Changes to a minibinder against a Flavobacterium DUF4890 protein

The target is a DUF4890 domain-containing protein from Flavobacterium, possibly just one domain of it.

Target sequence: MKKLIAVLTLFLAFAFSANAQEGKKMSAEESAKMDATQLSQAVGLKGTQQDDFIRLFMMKYNMMNNPEATPEKKKEMARVVDAKIRASLTAEQIQILDSKPELMAKLTGSANAAATPKK

Starting binder: SNMELKMKILKEQLDALKERIEENHPNDKKIIKSYKRIKKMYDNGEDYQDIAQDALLLMAAAL

Computed backbone of the complex, before any changes:
Amino acid sequence: MKKLIAVLTLFLAFAFSANAQEGKKMSAEESAKMDATQLSQAVGLKGTQQDDFIRLFMMKYNMMNNPEATPEKKKEMARVVDAKIRASLTAEQIQILDSKPELMAKLTGSANAAATPKK
Amino acid sequence: SNMELKMKILKEQLDALKERIEENHPNDKKIIKSYKRIKKMYDNGEDYQDIAQDALLLMAAAL
Repeated sequence: MKKLIAVLTLFLAFAFSANAQEGKKMSAEESAKMDATQLSQAVGLKGTQQDDFIRLFMMKYNMMNNPEATPEKKKEMARVVDAKIRASLTAEQIQILDSKPELMAKLTGSANAAATPKK
Repeated sequence: SNMELKMKILKEQLDALKERIEENHPNDKKIIKSYKRIKKMYDNGEDYQDIAQDALLLMAAAL
């Protein structure tokens, strides 16, 4: 378990976007921790769930921030993140998230991949 | 040699991902098929970014 987590962290570093300039850009880790906090504030996460979601959101940000990633890959990541959130929560927690579509769009990153709405 | 190091680390990460899938998703045909496709991309020497991005998607799905 700890070896796999360490390997995933190193792999994410190799897939990263360019280093942010001083003070201008949050790291993927900082952004992921904020996303996990927002999710927990909305639905209540248990301690081990918090760490799992931080890892998931780090993978999301690494894809969304990768200039080599196509819109198709970013959309696929948003779909995968949506599926993992829904698979990890109770039906009651999912109901809460379904009432908060703007939060869910932020958490999945679908706003980065979304086309302009037709309406 | 910098690319050689990247490919070596990518190989190690694909091996770790295989072990996670076998342990936590042993009957998930979609995940297993995805791993096999990505491993084939690696073995065929396909583009590093293509392999790495697909591996990242699979890692997220296999959490």

All structures here are computed, and their effects on binding are estimates that no experiment has tested.

The first mutant combines p.Leu57Met and p.Ala60Ser in the binder's third helix. Leu57 rests against target Met63, Glu76 and Met77, and Ala60 against target Met59 and Met77. The pair seems, by prediction, to hurt binding badly. The mutant cannot be placed reliably on the target. A more flexible chain at 57 or a hydroxyl among methionines could be responsible, and the starting design remains the running best.

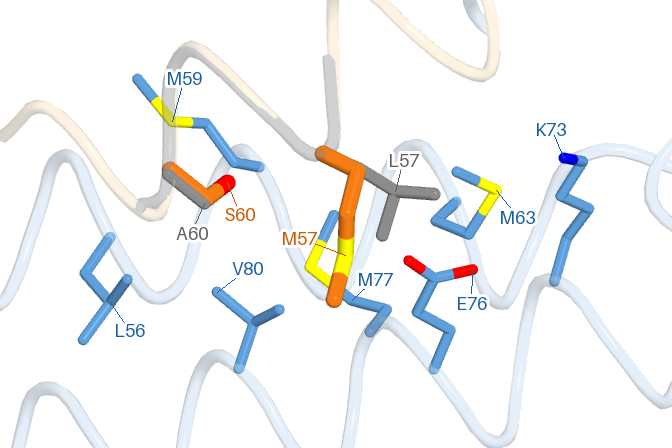
p.Leu57Met and p.Ala60Ser laid onto the earlier pose near target Met59, Met63 and Met77, with old side chains gray, new ones orange and target residues blue. Here and below, any dashes link polar atoms that lie close in one sampled model; the text follows the consensus of the predictions, so the two can differ.

Next come p.Ala52Pro and p.Leu63Ala. Ala52, in helix 3, has no consistent target partner, while the binder's terminal Leu63 lies against target Arg55, Leu56 and Met59. Together they are predicted to weaken binding greatly. The binder shifts pose, Pro52 finds no lasting contact, and Ala63 only grazes target Met59 and Lys84. Proline may distort the helix, and alanine gives up hydrophobic surface, so either could contribute.

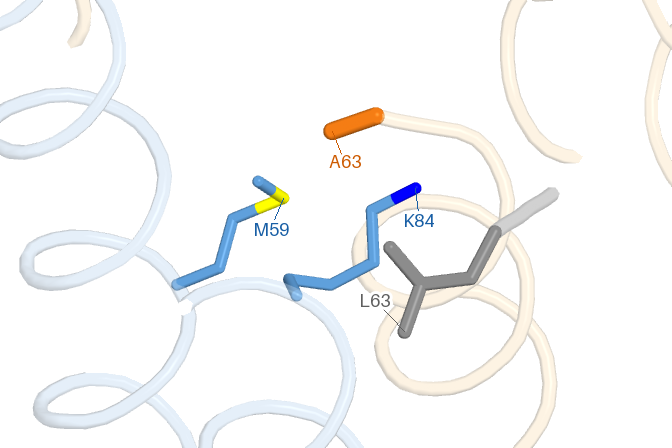
p.Leu63Ala beside target Met59 and Lys84, with the old binder laid onto the new pose.

The changes p.Arg20Ala and p.Leu57Ala shorten two side chains. Arg20, in helix 1, holds no persistent contact, whereas Leu57 meets target Met63, Glu76 and Met77. The modelled interface is plausibly far less stable, and no dependable pose emerges. Alanine probably leaves the methionines poorly covered, though the change at 20 is not cleared.

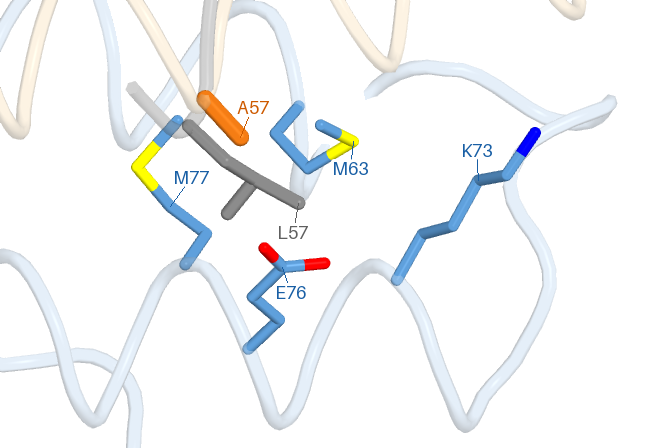
p.Leu57Ala with target Met63, Lys73, Glu76 and Met77.

Another mutant pairs p.Arg20Met with p.Gln53Lys. Gln53, in helix 3, touches target Met63 and Ala69 and hydrogen bonds to the backbone of target Glu68; Arg20 has no regular partner. With both changes, the complex is expected to form much less readily. Its arrangement is uncertain. Lysine would replace a neutral amide with a positive charge near target Lys73, a possible cause that cannot be separated from the loss of Arg20.

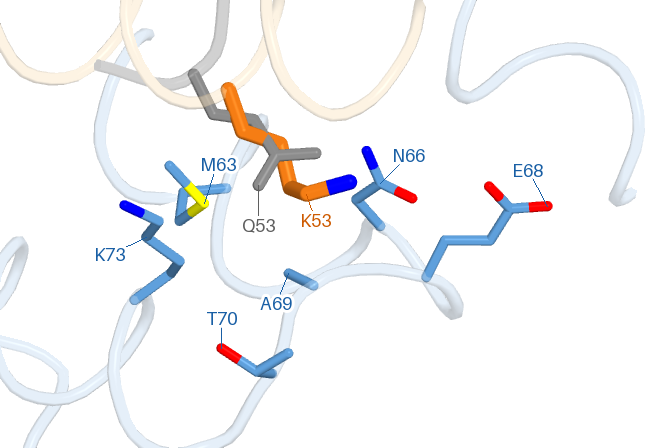
p.Gln53Lys near target Met63, Glu68, Ala69 and Lys73.

Both p.Tyr48Trp and p.Leu57Lys fall in helix 3, where Tyr48 does not consistently reach the target and Leu57 sits against target Met63, Glu76 and Met77. Engineered into the running best, they loosen predicted binding sharply. No trustworthy complex results. Although target Glu76 is nearby, lysine's charge probably suits the methionines poorly; the bulkier tryptophan may also matter.

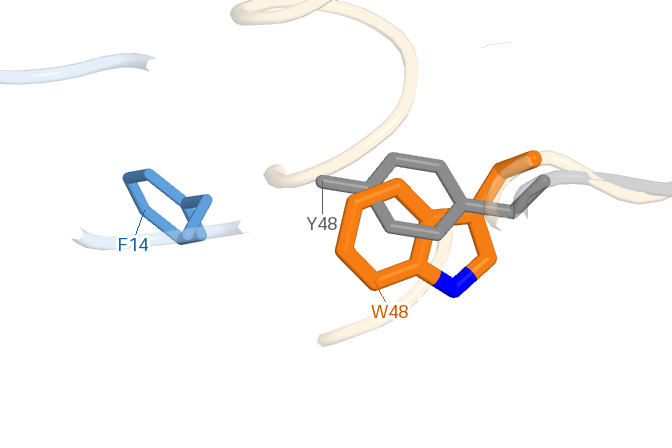
p.Tyr48Trp laid onto the earlier pose near target Phe14.

The single change p.Asn2Leu is at the start of helix 1, where Asn2 makes no sustained contact. Bearing it, the binder is predicted to bind more strongly, and this mutant becomes the running best. Leu2 makes no sustained contact either, so contacts do not explain the gain. Leucine's greater helix propensity is one possibility.

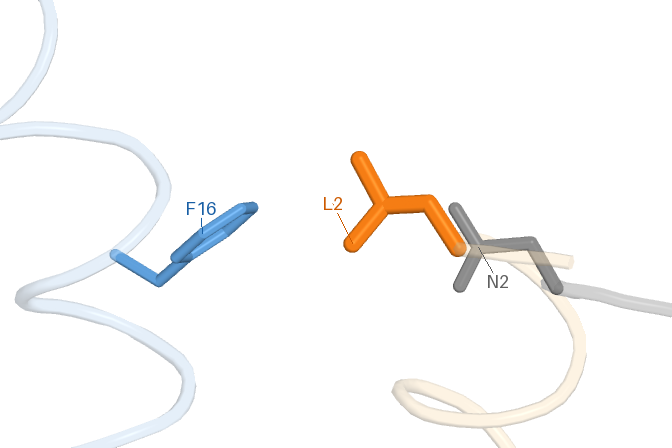
p.Asn2Leu with target Phe16.

On this background, p.Arg20Tyr and p.Leu57Tyr introduce two aromatic rings. Arg20 now brushes target Lys3, and Leu57 retains target Met63, Glu76 and Met77. In the model, the pair seems to hurt binding severely, leaving no credible pose. A rigid ring may not fit the space at 57, but this mutant, like the others that fail to settle with a change there, carries a second change.

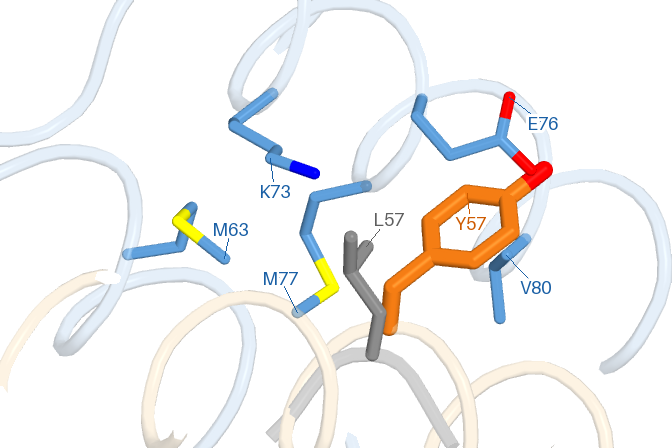
p.Leu57Tyr laid onto the earlier pose near target Met63, Glu76, Met77 and Val80.

The changes p.Tyr48Glu and p.Asp54Asn add one negative charge to helix 3 and remove another. Tyr48 just reaches target Ala13, and Asp54 forms a salt bridge with target Lys73. The computation predicts much weaker binding. Glu48 has no lasting partner and Asn54 only skims Lys73, which binder Leu57 now touches. The lost salt bridge is a likely cause, though Glu48 may share in it.

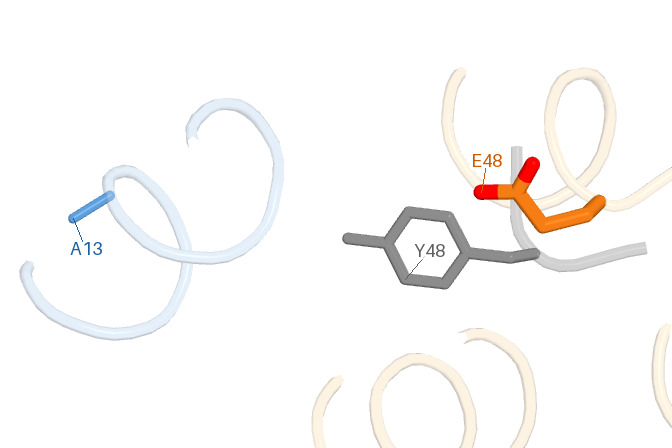
p.Tyr48Glu with target Ala13.

With p.Gln49Ser, helix 3 loses a glutamine that hydrogen bonds to target Asn66 and leans on target Glu68. The predicted interface is plausibly less stable. Ser49 hydrogen bonds to Glu68 instead, and binder Met59 picks up target Leu8, but these do not compensate. Glutamine's longer reach probably lets it engage this target loop more fully.

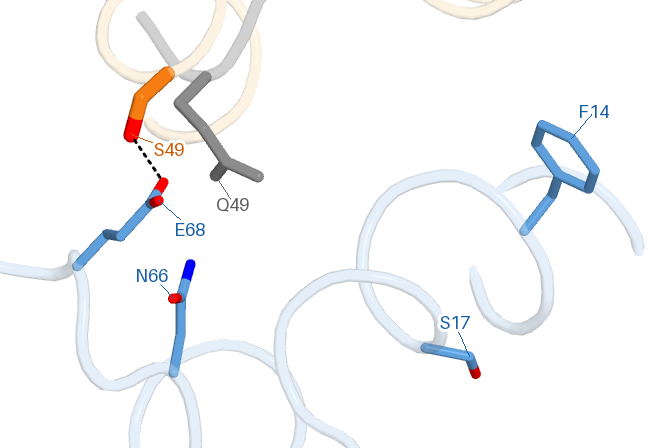
p.Gln49Ser near target Asn66 and Glu68.

The next mutant carries p.His25Tyr and p.Leu57Ile. His25 lies in a binder loop without a regular target contact, and Leu57 meets target Met63, Glu76 and Met77. The complex is expected to form more readily, and both changes join Leu2 in the running best. Tyr25 hydrogen bonds to target Lys84, while Ile57 keeps leucine's partners and adds target Lys73. Tyrosine's hydroxyl offers a new polar link, and isoleucine preserves a branched hydrocarbon of the same size. Either or both may supply the gain.

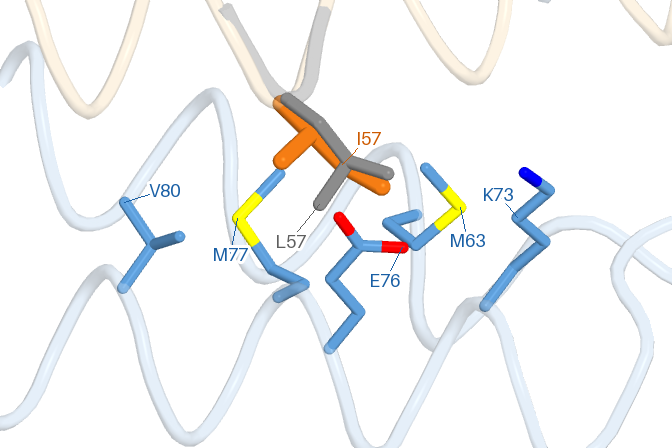
p.Leu57Ile with target Met63, Lys73, Glu76, Met77 and Val80.

Made alone, p.Gln-for-Asp at position 54, written p.Asp54Gln, alters the residue that forms a salt bridge with target Lys73. In the running best, it loosens computed binding greatly. Gln54 still lies against Lys73, but without the ionic pairing. This isolated change suggests that the charge matters and proximity alone is insufficient.

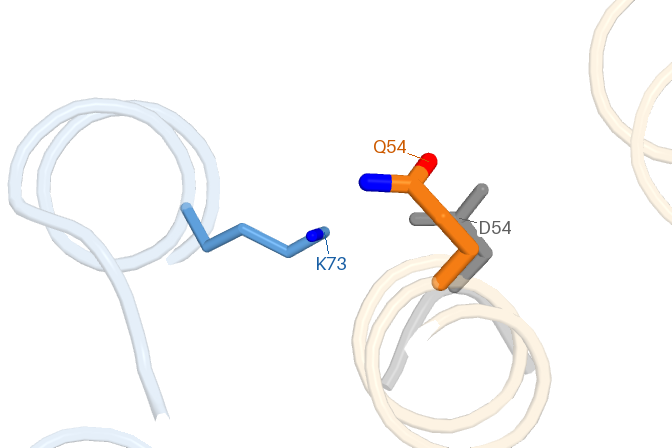
p.Asp54Gln with target Lys73.

The pair p.Tyr25Trp and p.Tyr48Leu replaces the loop tyrosine that hydrogen bonds to target Lys84 and the helix 3 tyrosine that now grazes target Phe14. Bearing both, the binder is predicted to bind less strongly. Leu48 makes fuller contact with Phe14, but Trp25 only brushes Lys84. Tryptophan lacks the hydroxyl, so the lost bond may outweigh any benefit at 48, though neither change is tested alone.

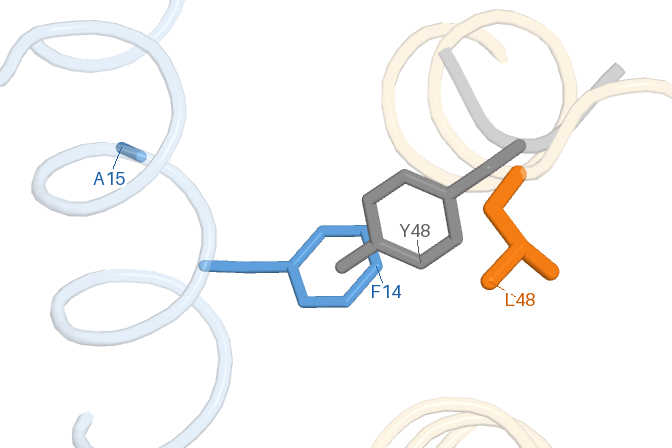
p.Tyr48Leu with target Phe14 and Ala15.

The change p.Gln53Met acts on a glutamine that, in the running best, contacts target Met63 and Ala69. It seems to hurt predicted binding greatly. The binder adopts a different pose, with Met53 against target Met63, Lys73, Glu76 and Met77, the patch that Ile57 occupies in the running best. A hydrophobic side chain here may draw the helix out of its favored register.

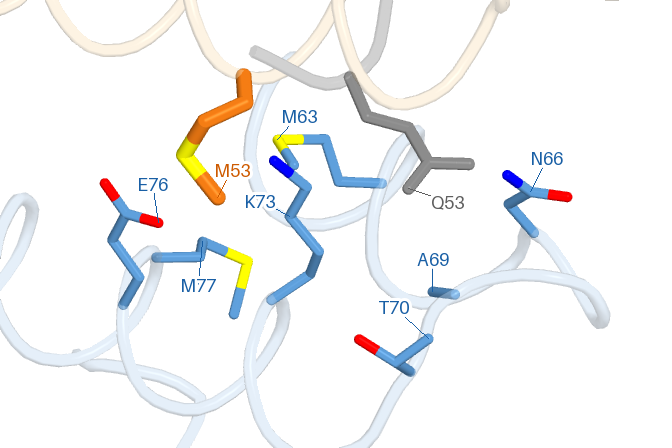
p.Gln53Met near target Met63, Lys73, Glu76 and Met77.

In p.Ala60Gln, a long polar side chain replaces the small one resting on target Met77. This is predicted to weaken binding drastically, and the binder finds no convincing placement. The site is probably too tight and too nonpolar for an amide.

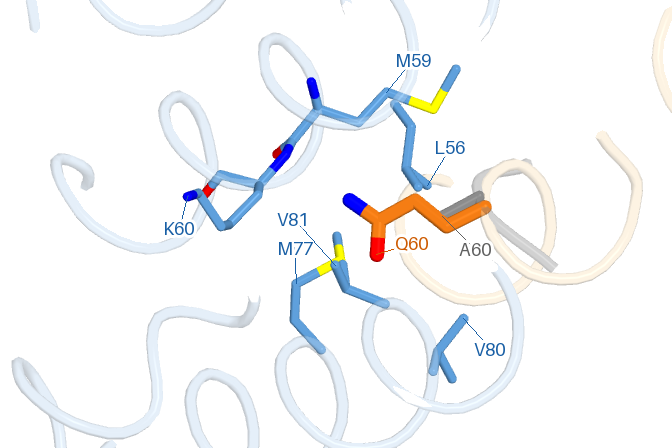
p.Ala60Gln laid onto the earlier pose near target Leu56, Met59, Met77 and Val80.

With p.Asp54Tyr, an aromatic ring replaces the salt-bridge partner of target Lys73. The modelled interface is plausibly less stable, though the loss is smaller than with glutamine. Tyr54 lies against Lys73, and binder Asp50 takes over the salt bridge. That substitute pairing may soften the loss, which fits a preference for an acid near this lysine.

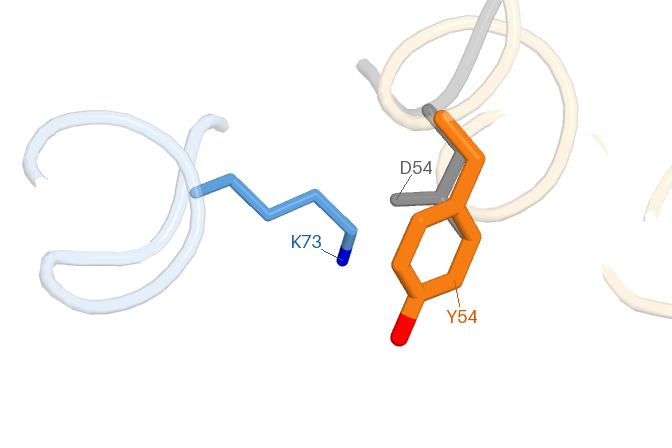
p.Asp54Tyr with target Lys73.

The changes p.Leu5Tyr and p.Ala60Ile affect helix 1, where Leu5 touches target Phe14, and helix 3, where Ala60 touches target Met77. The complex is expected to form less readily. Tyr5 loses Phe14, while Ile60 reaches target Leu56, Met59, Met77 and Val80. Binder Ile57 trades target Met77 for Val80, and binder Leu63 loses target Arg55 but gains a backbone hydrogen bond to target Lys84. The added bulk may displace its neighbors, although the lost Phe14 contact could equally explain the decline.

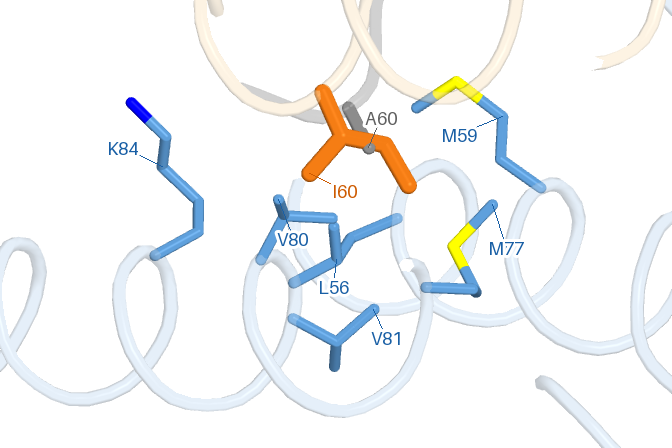
p.Ala60Ile with target Leu56, Met59, Met77 and Val80.

The overall best carries p.Asn2Leu, p.His25Tyr and p.Leu57Ile. Its predicted binding is far better than that of the starting design, and its interface is modelled with confidence.

Final binder: SLMELKMKILKEQLDALKERIEENYPNDKKIIKSYKRIKKMYDNGEDYQDIAQDALILMAAAL

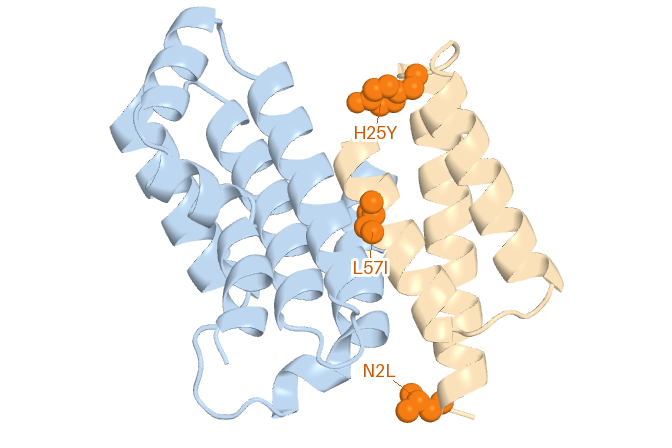
The whole final complex, with the target pale blue, the binder pale orange and the side chains that differ from the start as orange spheres.

The predictions favor a binder whose third helix covers target Met59, Met63 and Met77 with closely fitting nonpolar side chains: leucine at 56, isoleucine or leucine at 57, alanine at 60 and leucine at the terminal position 63. Around these, they favor an acid at 54 for target Lys73, glutamines at 49 and 53 beside the target's Asn66 to Ala69 loop, and tyrosine at 25 for target Lys84, though that tyrosine is never assessed alone. Helix 1 supplies a second surface, with Leu5 and Ile9 on target Phe14, Gln13 on target Val7 and Phe11, Glu19 paired with target Lys3, and Arg20 on target Met1 and Leu4. Most of that surface is untested. Leucine is favored at 2 despite lacking a lasting contact.

The clearest things to avoid, from single changes, are removing the charge at 54, shortening 49 to serine, and placing methionine at 53 or glutamine at 60. Paired changes also caution against small, flexible, charged or aromatic residues at 57, serine or isoleucine at 60, proline within helix 3, trimming Leu63, and replacing Leu5, Arg20 or Tyr25.